Redesigning a nanobody against a cytochrome c domain

The target is a cytochrome c domain-containing protein from Zetaproteobacteria: MKKMMQLGLVISTVLMGATVTYANDAAEGIDAAKLFKKKCAMCHAIDKNKTGPAVKGMNSDSEALRSAITNGQNRMPKFGEKFSAEEIDALVLYIQAQK

The starting nanobody, numbered sequentially along its chain, is: QVQLVESGGGLVQAGGSLRLSCAASGFTFGLGLMRWYRQAPGKEREWVAAIELLGRSTYYADSVKGRFTISRDNAKNTVYLQMNSLKPEDTAVYYCNVLLLMGGGTAENYWGQGTQVTVSA

In silico complex, binder last:
């Protein structure tokens, strides 16, 4: 409700994927499947190795996944400055859900 | 539907302790990130602690590190926040939150209604 109180430019004071502001931050979704398809699937398939390992073969430990996405690993580029922390958490959950 | 219900708040003197509970329903306790936030009157909501529902990693804001402990009981679908050495500046409404991956691959936040913690000098 309080997000609706600012008629100005509160529509996206938060990050990508936001549709409303303060109260609806709690209802905001990150389409992790789409994000994975756009940014990760070039190198990673769910069930087959490609340039990178298959998702089902990845280490499912959250800290390992978060670190690899944030900091990069071998030929995988880092995404820590390209994705928000919430987007990285969403991708970690997405990867874990594929196993 | 996902529901989070906080309990255990109250009035306590500085130096005291409280244990908050967040009872969860409407999803399977296994894959997600549960968090505690707090909001004092007139201030922005701030993150306090987090626990991964798969694995055992916990994370804390600097202002509560060493005094607060987040934990979980999977059999009860409940996350706890043990708050020790409470200070007046810990006075706030405490909110439970969970980040879950929904069908279709969207990650969503869900919030409880909050429980009041008041720490008197």
């Amino acid at each position: 409700m309080k997000k609706m109180m600012q008629l100005g430019l509160v529509i996206s004071t938060v990050l990508m994927g936001a549709t409303v502001t303060y109260a609806n931050d709690a209802a905001e979704g990150i389409d992790a499947a789409k994000l994975f398809k756009k940014k990760c699937a070039m190198c990673h398939a769910i069930d087959k190795n490609k340039t990178g390992p298959a998702v089902k073969g990845m280490n499912s430990d959250s800290e390992a996944l978060r670190s690899a996405i944030t900091n990069g690993q071998n030929r995988m580029p880092k995404f820590g400055e390209k994705f928000s922390a919430e987007e990285i958490d969403a991708l970690v959950l997405y990867i874990q859900a594929q196993k | 539907q996902v529901q989070l219900v906080e309990s255990g708040g109250g009035l306590v003197q500085a130096g005291g302790s409280l244990r908050l509970s967040c009872a969860a329903s409407g999803f399977t306790f296994g894959l997600g990130l549960m968090r505690w936030y707090r909001q004092a009157p007139g201030k922005e909501r701030e993150w306090v602690a987090a626990i991964e529902l798969l694995g055992r990693s916990t994370y804390y804001a600097d202002s509560v590190k060493g005094r607060f402990t987040i934990s979980r009981d999977n059999a009860k679908n409940t996350v706890y926040l043990q708050m020790n050495s409470l200070k007046p500046e810990d006075t706030a409404v405490y909110y439970c939150n969970v980040l879950l991956l929904m069908g279709g691959g969207t990650a969503e936040n869900y919030w409880g209604q909050g429980t009041q913690v008041t720490v008197s000098a």

All structures and binding effects here come from computation rather than measurement.

What does serine in place of the binder's Glu108 do? Result: the modelled interaction is essentially unchanged. Either side chain in this CDR3 position only grazes the target's Gly29. The binder repositions, but the starting design stays.

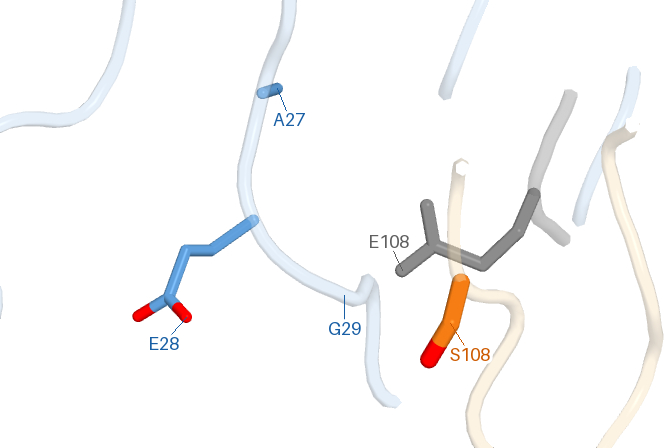
Serine in place of Glu108 near Ala27, Glu28 and Gly29, with the old side chain gray, the new one orange and the target blue. The close-ups each come from a single predicted structure, whose polar contacts are dashed; a bond that most other predictions lack is treated as absent in the text.

How about glutamine in place of Gly32 and tyrosine in place of Arg35, both in CDR1, with arginine in place of Leu101? Result: this design is far less likely to bind, by the model, which cannot place it reliably. The substitutions remove Arg35's salt bridge to the target's Glu86 and put a charge where leucine met the target's Leu93 and Tyr94. Their effects cannot be separated.

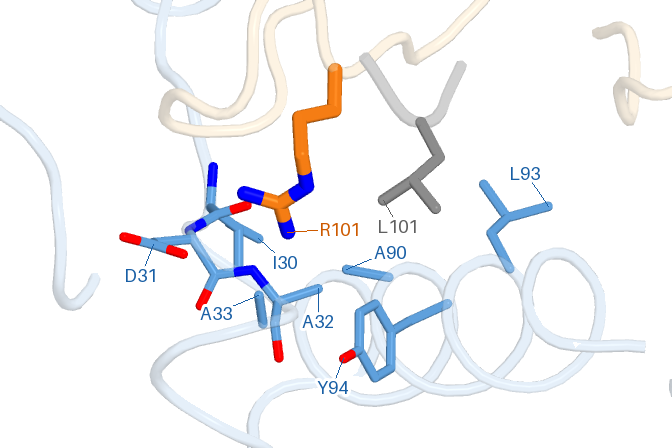
Arginine in place of Leu101, overlaid on the earlier pose near the target's Leu93 and Tyr94.

What happens with arginine in place of Tyr59 in CDR2? Result: the modelled interaction gets stronger, making this the best design so far. Tyrosine hydrogen-bonded to the target's Arg66. Arginine lies against that residue and forms a salt bridge with the target's Asp89, which the binder's Arg35 now also reaches. The new charge pairing probably outweighs the repulsion between neighbouring arginines.

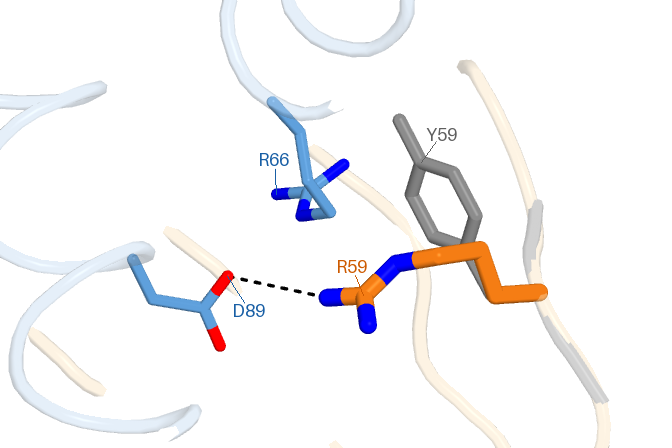
Arginine in place of Tyr59 beside the target's Arg66 and Asp89, with the old binder overlaid on the new pose.

With Arg59 carried forward, what about aspartate in place of Asn109? Result: the design is inferior by the score. Asparagine hydrogen-bonded to the target's Glu86, whereas aspartate only brushes Ala27. The binder moves, and its Arg35 also loses Glu86. Repulsion between the acidic side chains is a plausible cause.

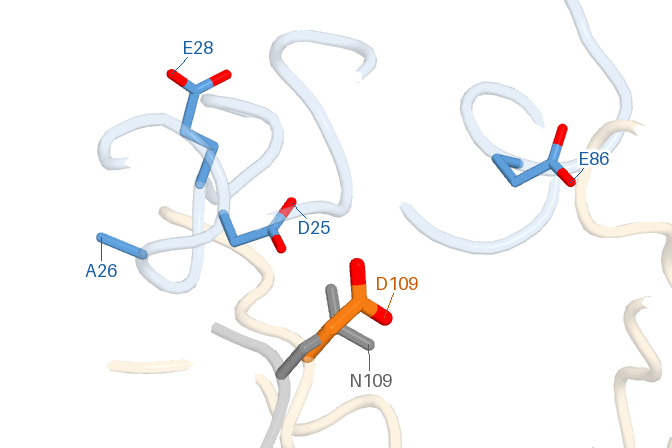
Aspartate in place of Asn109, with the target's Asp25, Glu28 and Glu86.

Does serine in place of Thr106 matter? Result: predicted binding stays about level, so threonine remains. Threonine rests against the target's Gly29, while serine hydrogen-bonds to the backbone of Ile30, apparently an even trade.

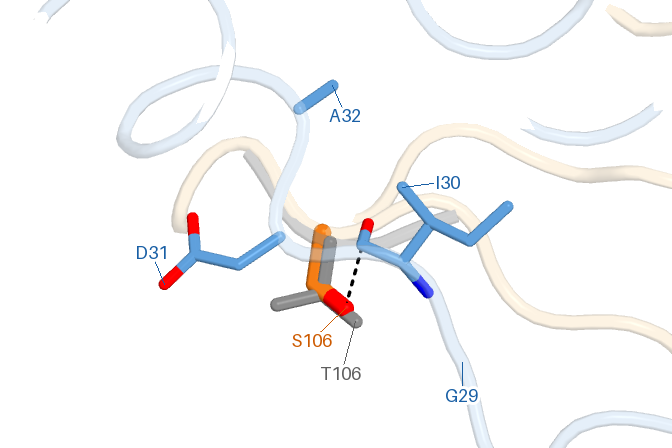
Serine in place of Thr106 beside the target's Gly29 and Ile30.

What comes of leucine in place of Ala107? Result: the modelled interaction gets weaker. Leucine keeps the backbone hydrogen bond to the target's Ile30 and the contact with Ala90, and adds packing against Ile30 and Ala32. However, the binder is displaced: its Leu99 loses the target's Asp89, and its Leu101 loses Leu93. Leucine may be too long for this space.

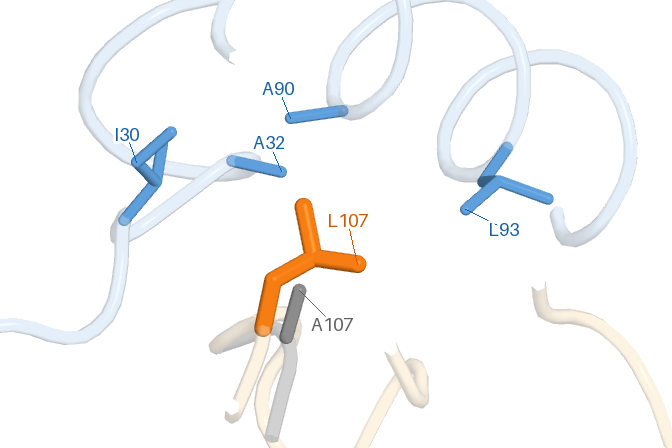
Leucine in place of Ala107 among the target's Ile30, Ala32, Ala90 and Leu93.

And aspartate in place of Arg35? Result: by the model, this design is less likely to bind. Arginine formed salt bridges with the target's Glu86 and Asp89. In the altered pose, aspartate pairs with the target's Lys2 but sits near the like-charged Asp89. Reversing the charge seems a poor fit for this acidic patch.

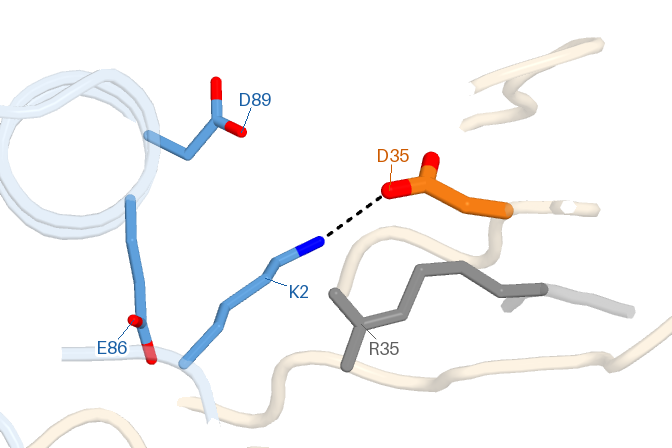
Aspartate in place of Arg35, with the target's Lys2, Glu86 and Asp89.

What changes with valine in place of Leu31 in CDR1? Result: the design is comparable by the score, and leucine stays. The shorter valine still meets the target's Leu93 and Gln96 but no longer reaches Ala97, suggesting that this last contact contributes little.

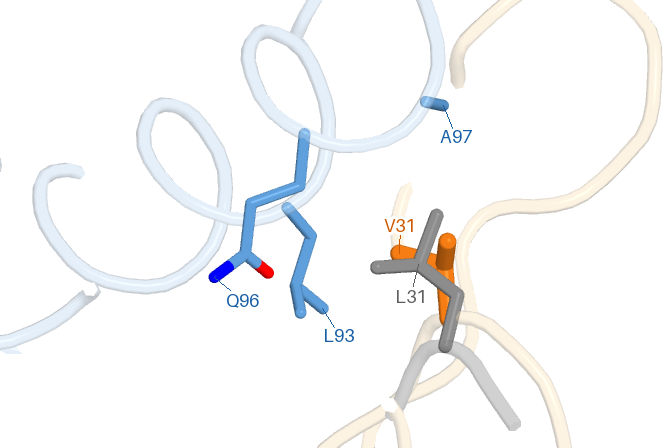
Valine in place of Leu31 against the target's Leu93, Gln96 and Ala97.

How does threonine in place of Ser57 fare? Result: the modelled interaction holds steady, and serine is retained. This CDR2 serine skims the target's Ser62 and Glu63. Threonine, with its extra methyl group, leans on Glu63 to no clear benefit.

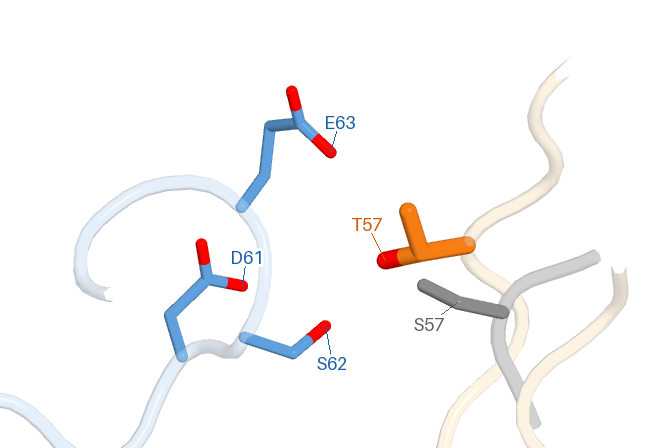
Threonine in place of Ser57 near the target's Asp61, Ser62 and Glu63.

What about glutamate in place of Gly32, aspartate in place of Leu99 and isoleucine in place of Leu101? Result: the design is greatly inferior by the score, and no dependable complex emerges. All three original residues lay at or near the target's Leu93, and Leu99 also met Asp89. Adding negative charge beside a hydrophobic residue and an acid could be costly, though no single substitution can be blamed.

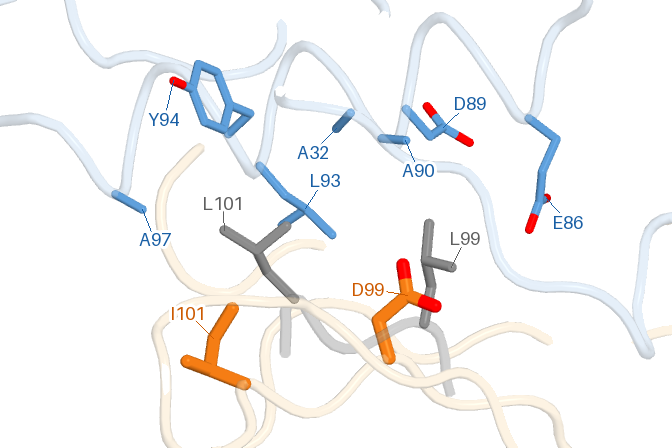
Isoleucine in place of Leu101 and aspartate in place of Leu99, overlaid on the earlier pose near the target's Asp89, Leu93 and Tyr94.

What follows from glycine in place of Ser57, lysine in place of Leu99 and proline in place of Gly105? Result: the modelled interaction gets much weaker, leaving the binder's position uncertain. Gly105 made backbone hydrogen bonds with the target's Ala32 and Ala33, and proline has no amide hydrogen to donate. Lysine also brings charge to where leucine touched the target's Leu93. Either could contribute, while Ser57 had little contact to lose.

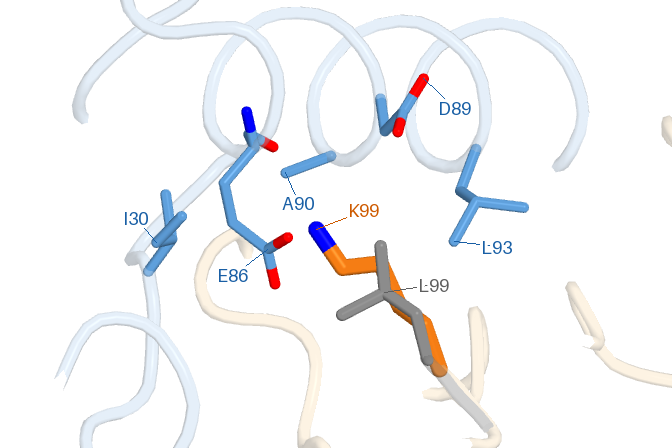
Lysine in place of Leu99, overlaid on the earlier pose near the target's Glu86, Asp89 and Leu93.

What is the effect of tyrosine in place of Leu101? Result: the design is about as likely to bind, by the model, so leucine stays. The ring extends the contact from the target's Leu93 to Tyr94 and Ala97, and the binder's Glu108 gains a hydrogen bond to the target's Gly29 backbone. The contacts do not explain why this brings no gain.

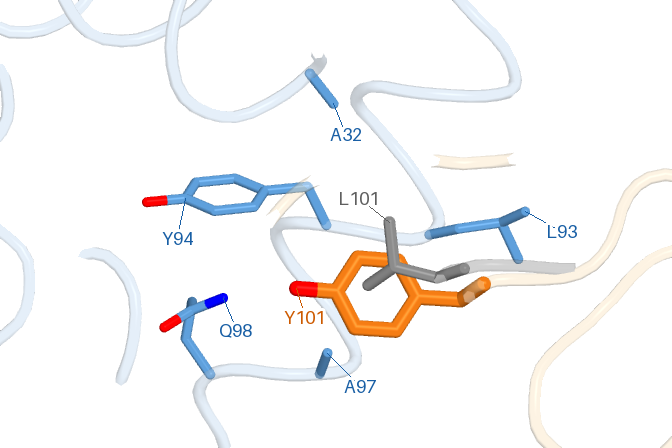
Tyrosine in place of Leu101 against the target's Leu93, Tyr94 and Ala97.

What about glycine in place of Asn109? Result: the modelled interaction hardly changes, and asparagine is kept. Glycine gives up the hydrogen bond to the target's Glu86 and makes no lasting contact. That bond therefore looks dispensable, which suggests that aspartate's earlier penalty came from its charge.

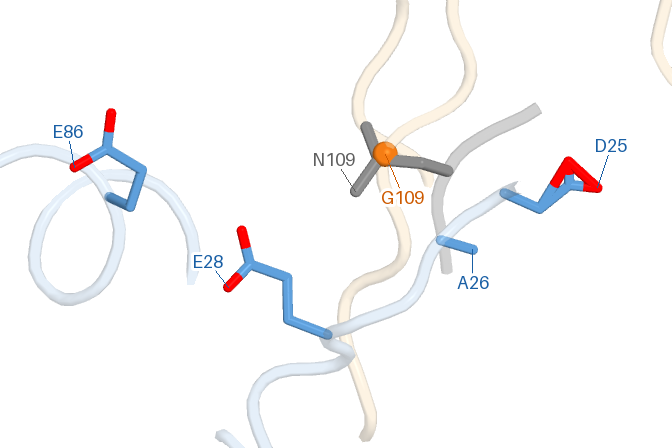
Glycine in place of Asn109, with the target's Asp25, Glu28 and Glu86.

How does phenylalanine in place of Leu99 compare? Result: it is superior by the score and becomes the best design so far. Leucine touched the target's Asp89 and Leu93. The ring keeps those contacts and also reaches Ile30, Glu86 and Ala90. Its broad, uncharged face probably covers this helical surface more completely.

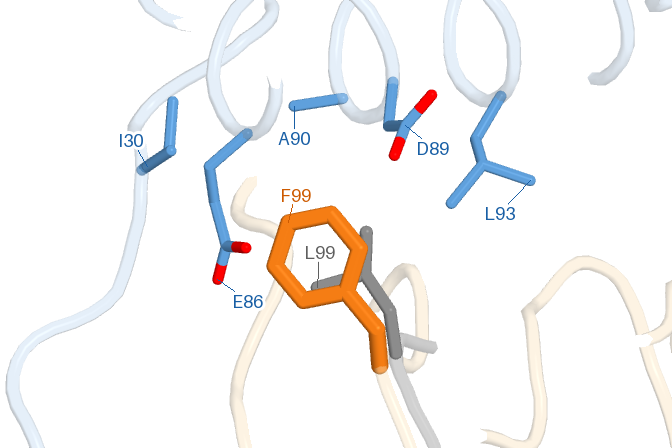
Phenylalanine in place of Leu99 among the target's Ile30, Glu86, Asp89, Ala90 and Leu93.

With Phe99 carried forward, what do asparagine in place of Ser57, valine in place of Ala107 and arginine in place of Glu108 do? Result: the modelled interaction gets stronger, and all three enter the best design so far. Position 57 trades a hydrogen bond to the target's Glu63, present in the preceding best design, for one to Ser62. Valine keeps alanine's contacts with the target's Ile30 and Ala90 and adds Leu93, perhaps filling the space without leucine's crowding.

Arginine gives up glutamate's hydrogen bond to the target's Gly29 backbone and only grazes Glu28 and Gly29, though its charge may suit the acidic surroundings. Meanwhile, the binder's Leu101 and Thr106 lose contact with the target's Leu93 and Asp31, respectively. The credit belongs to the combination.

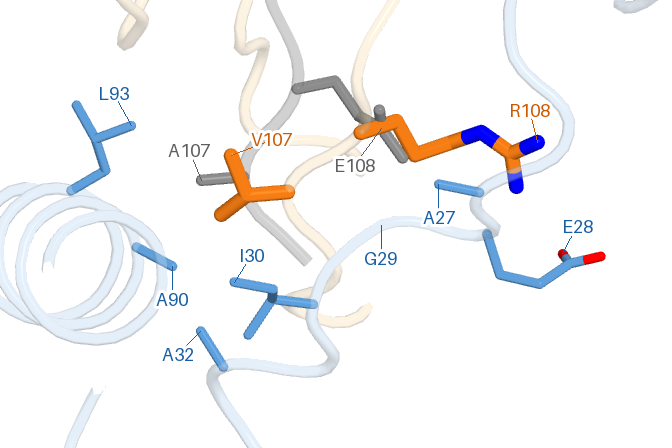
Valine in place of Ala107 and arginine in place of Glu108, with the target's Glu28, Gly29, Ile30, Ala90 and Leu93.

What happens with phenylalanine in place of Arg35, leucine in place of Gly104 and phenylalanine in place of Arg108? Result: this design is much less likely to bind, by the model. Position 35 loses its salt bridge to the target's Glu86, Leu104 only brushes Ala33, and Phe108 settles against Gly29. As the binder moves, its Phe99 loses the target's Ala90 and its Asn109 loses Glu86. A new salt bridge from Arg59 to the target's Glu63 and renewed contact between Leu101 and the target's Leu93 do not compensate. Losing Arg35 may matter, but its share is unknown.

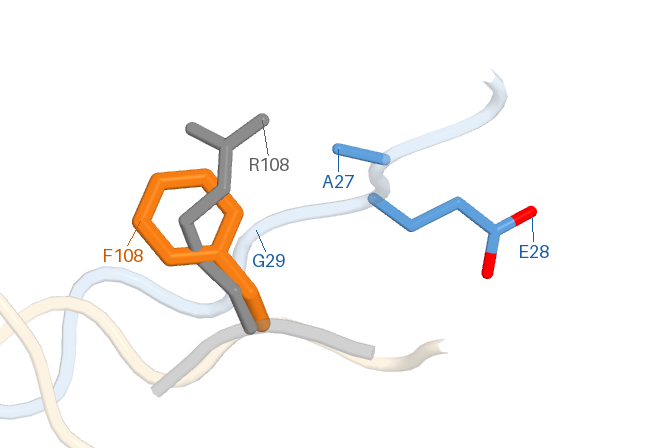
Phenylalanine in place of Arg108 near the target's Ala27, Glu28 and Gly29.

The best design overall carries Asn57, Arg59, Phe99, Val107 and Arg108. It is far superior to the start by the score, and its interface is predicted with confidence: QVQLVESGGGLVQAGGSLRLSCAASGFTFGLGLMRWYRQAPGKEREWVAAIELLGRNTRYADSVKGRFTISRDNAKNTVYLQMNSLKPEDTAVYYCNVFLLMGGGTVRNYWGQGTQVTVSA

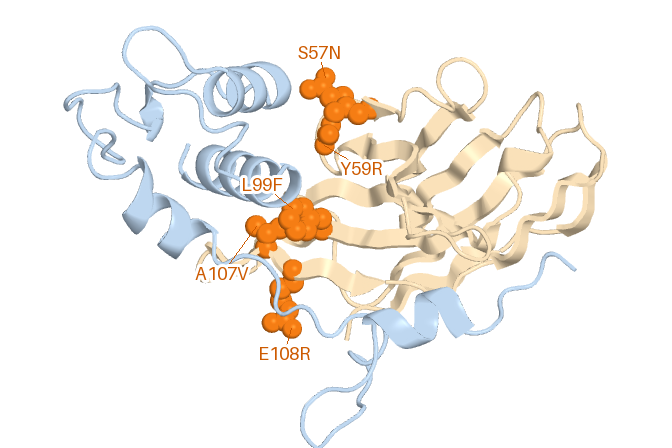
The final complex, with the target pale blue, the binder pale orange and the changed side chains as orange spheres.

For this target, the predictions favor positive charge facing its acidic Glu86 and Asp89, supplied by the binder's Arg35 and Arg59. Next to those charges they favor hydrophobic cover for the target's Ala90 and Leu93, with an aromatic ring at binder position 99 and a compact side chain at 107. The binder's Gly105 and Val107 hold the target's Ile30, Ala32 and Ala33 through backbone hydrogen bonds, while its polar Glu52 and Asn57 bond to the target's Ser62.

Binder positions 31, 57, 101, 106 and 108 tolerate the single substitutions tried. The predictions argue against acids at 35 or 109 and leucine at 107. Charge at 99 or 101, larger residues at 32 and proline at 105 also look risky, although these appear only in combinations.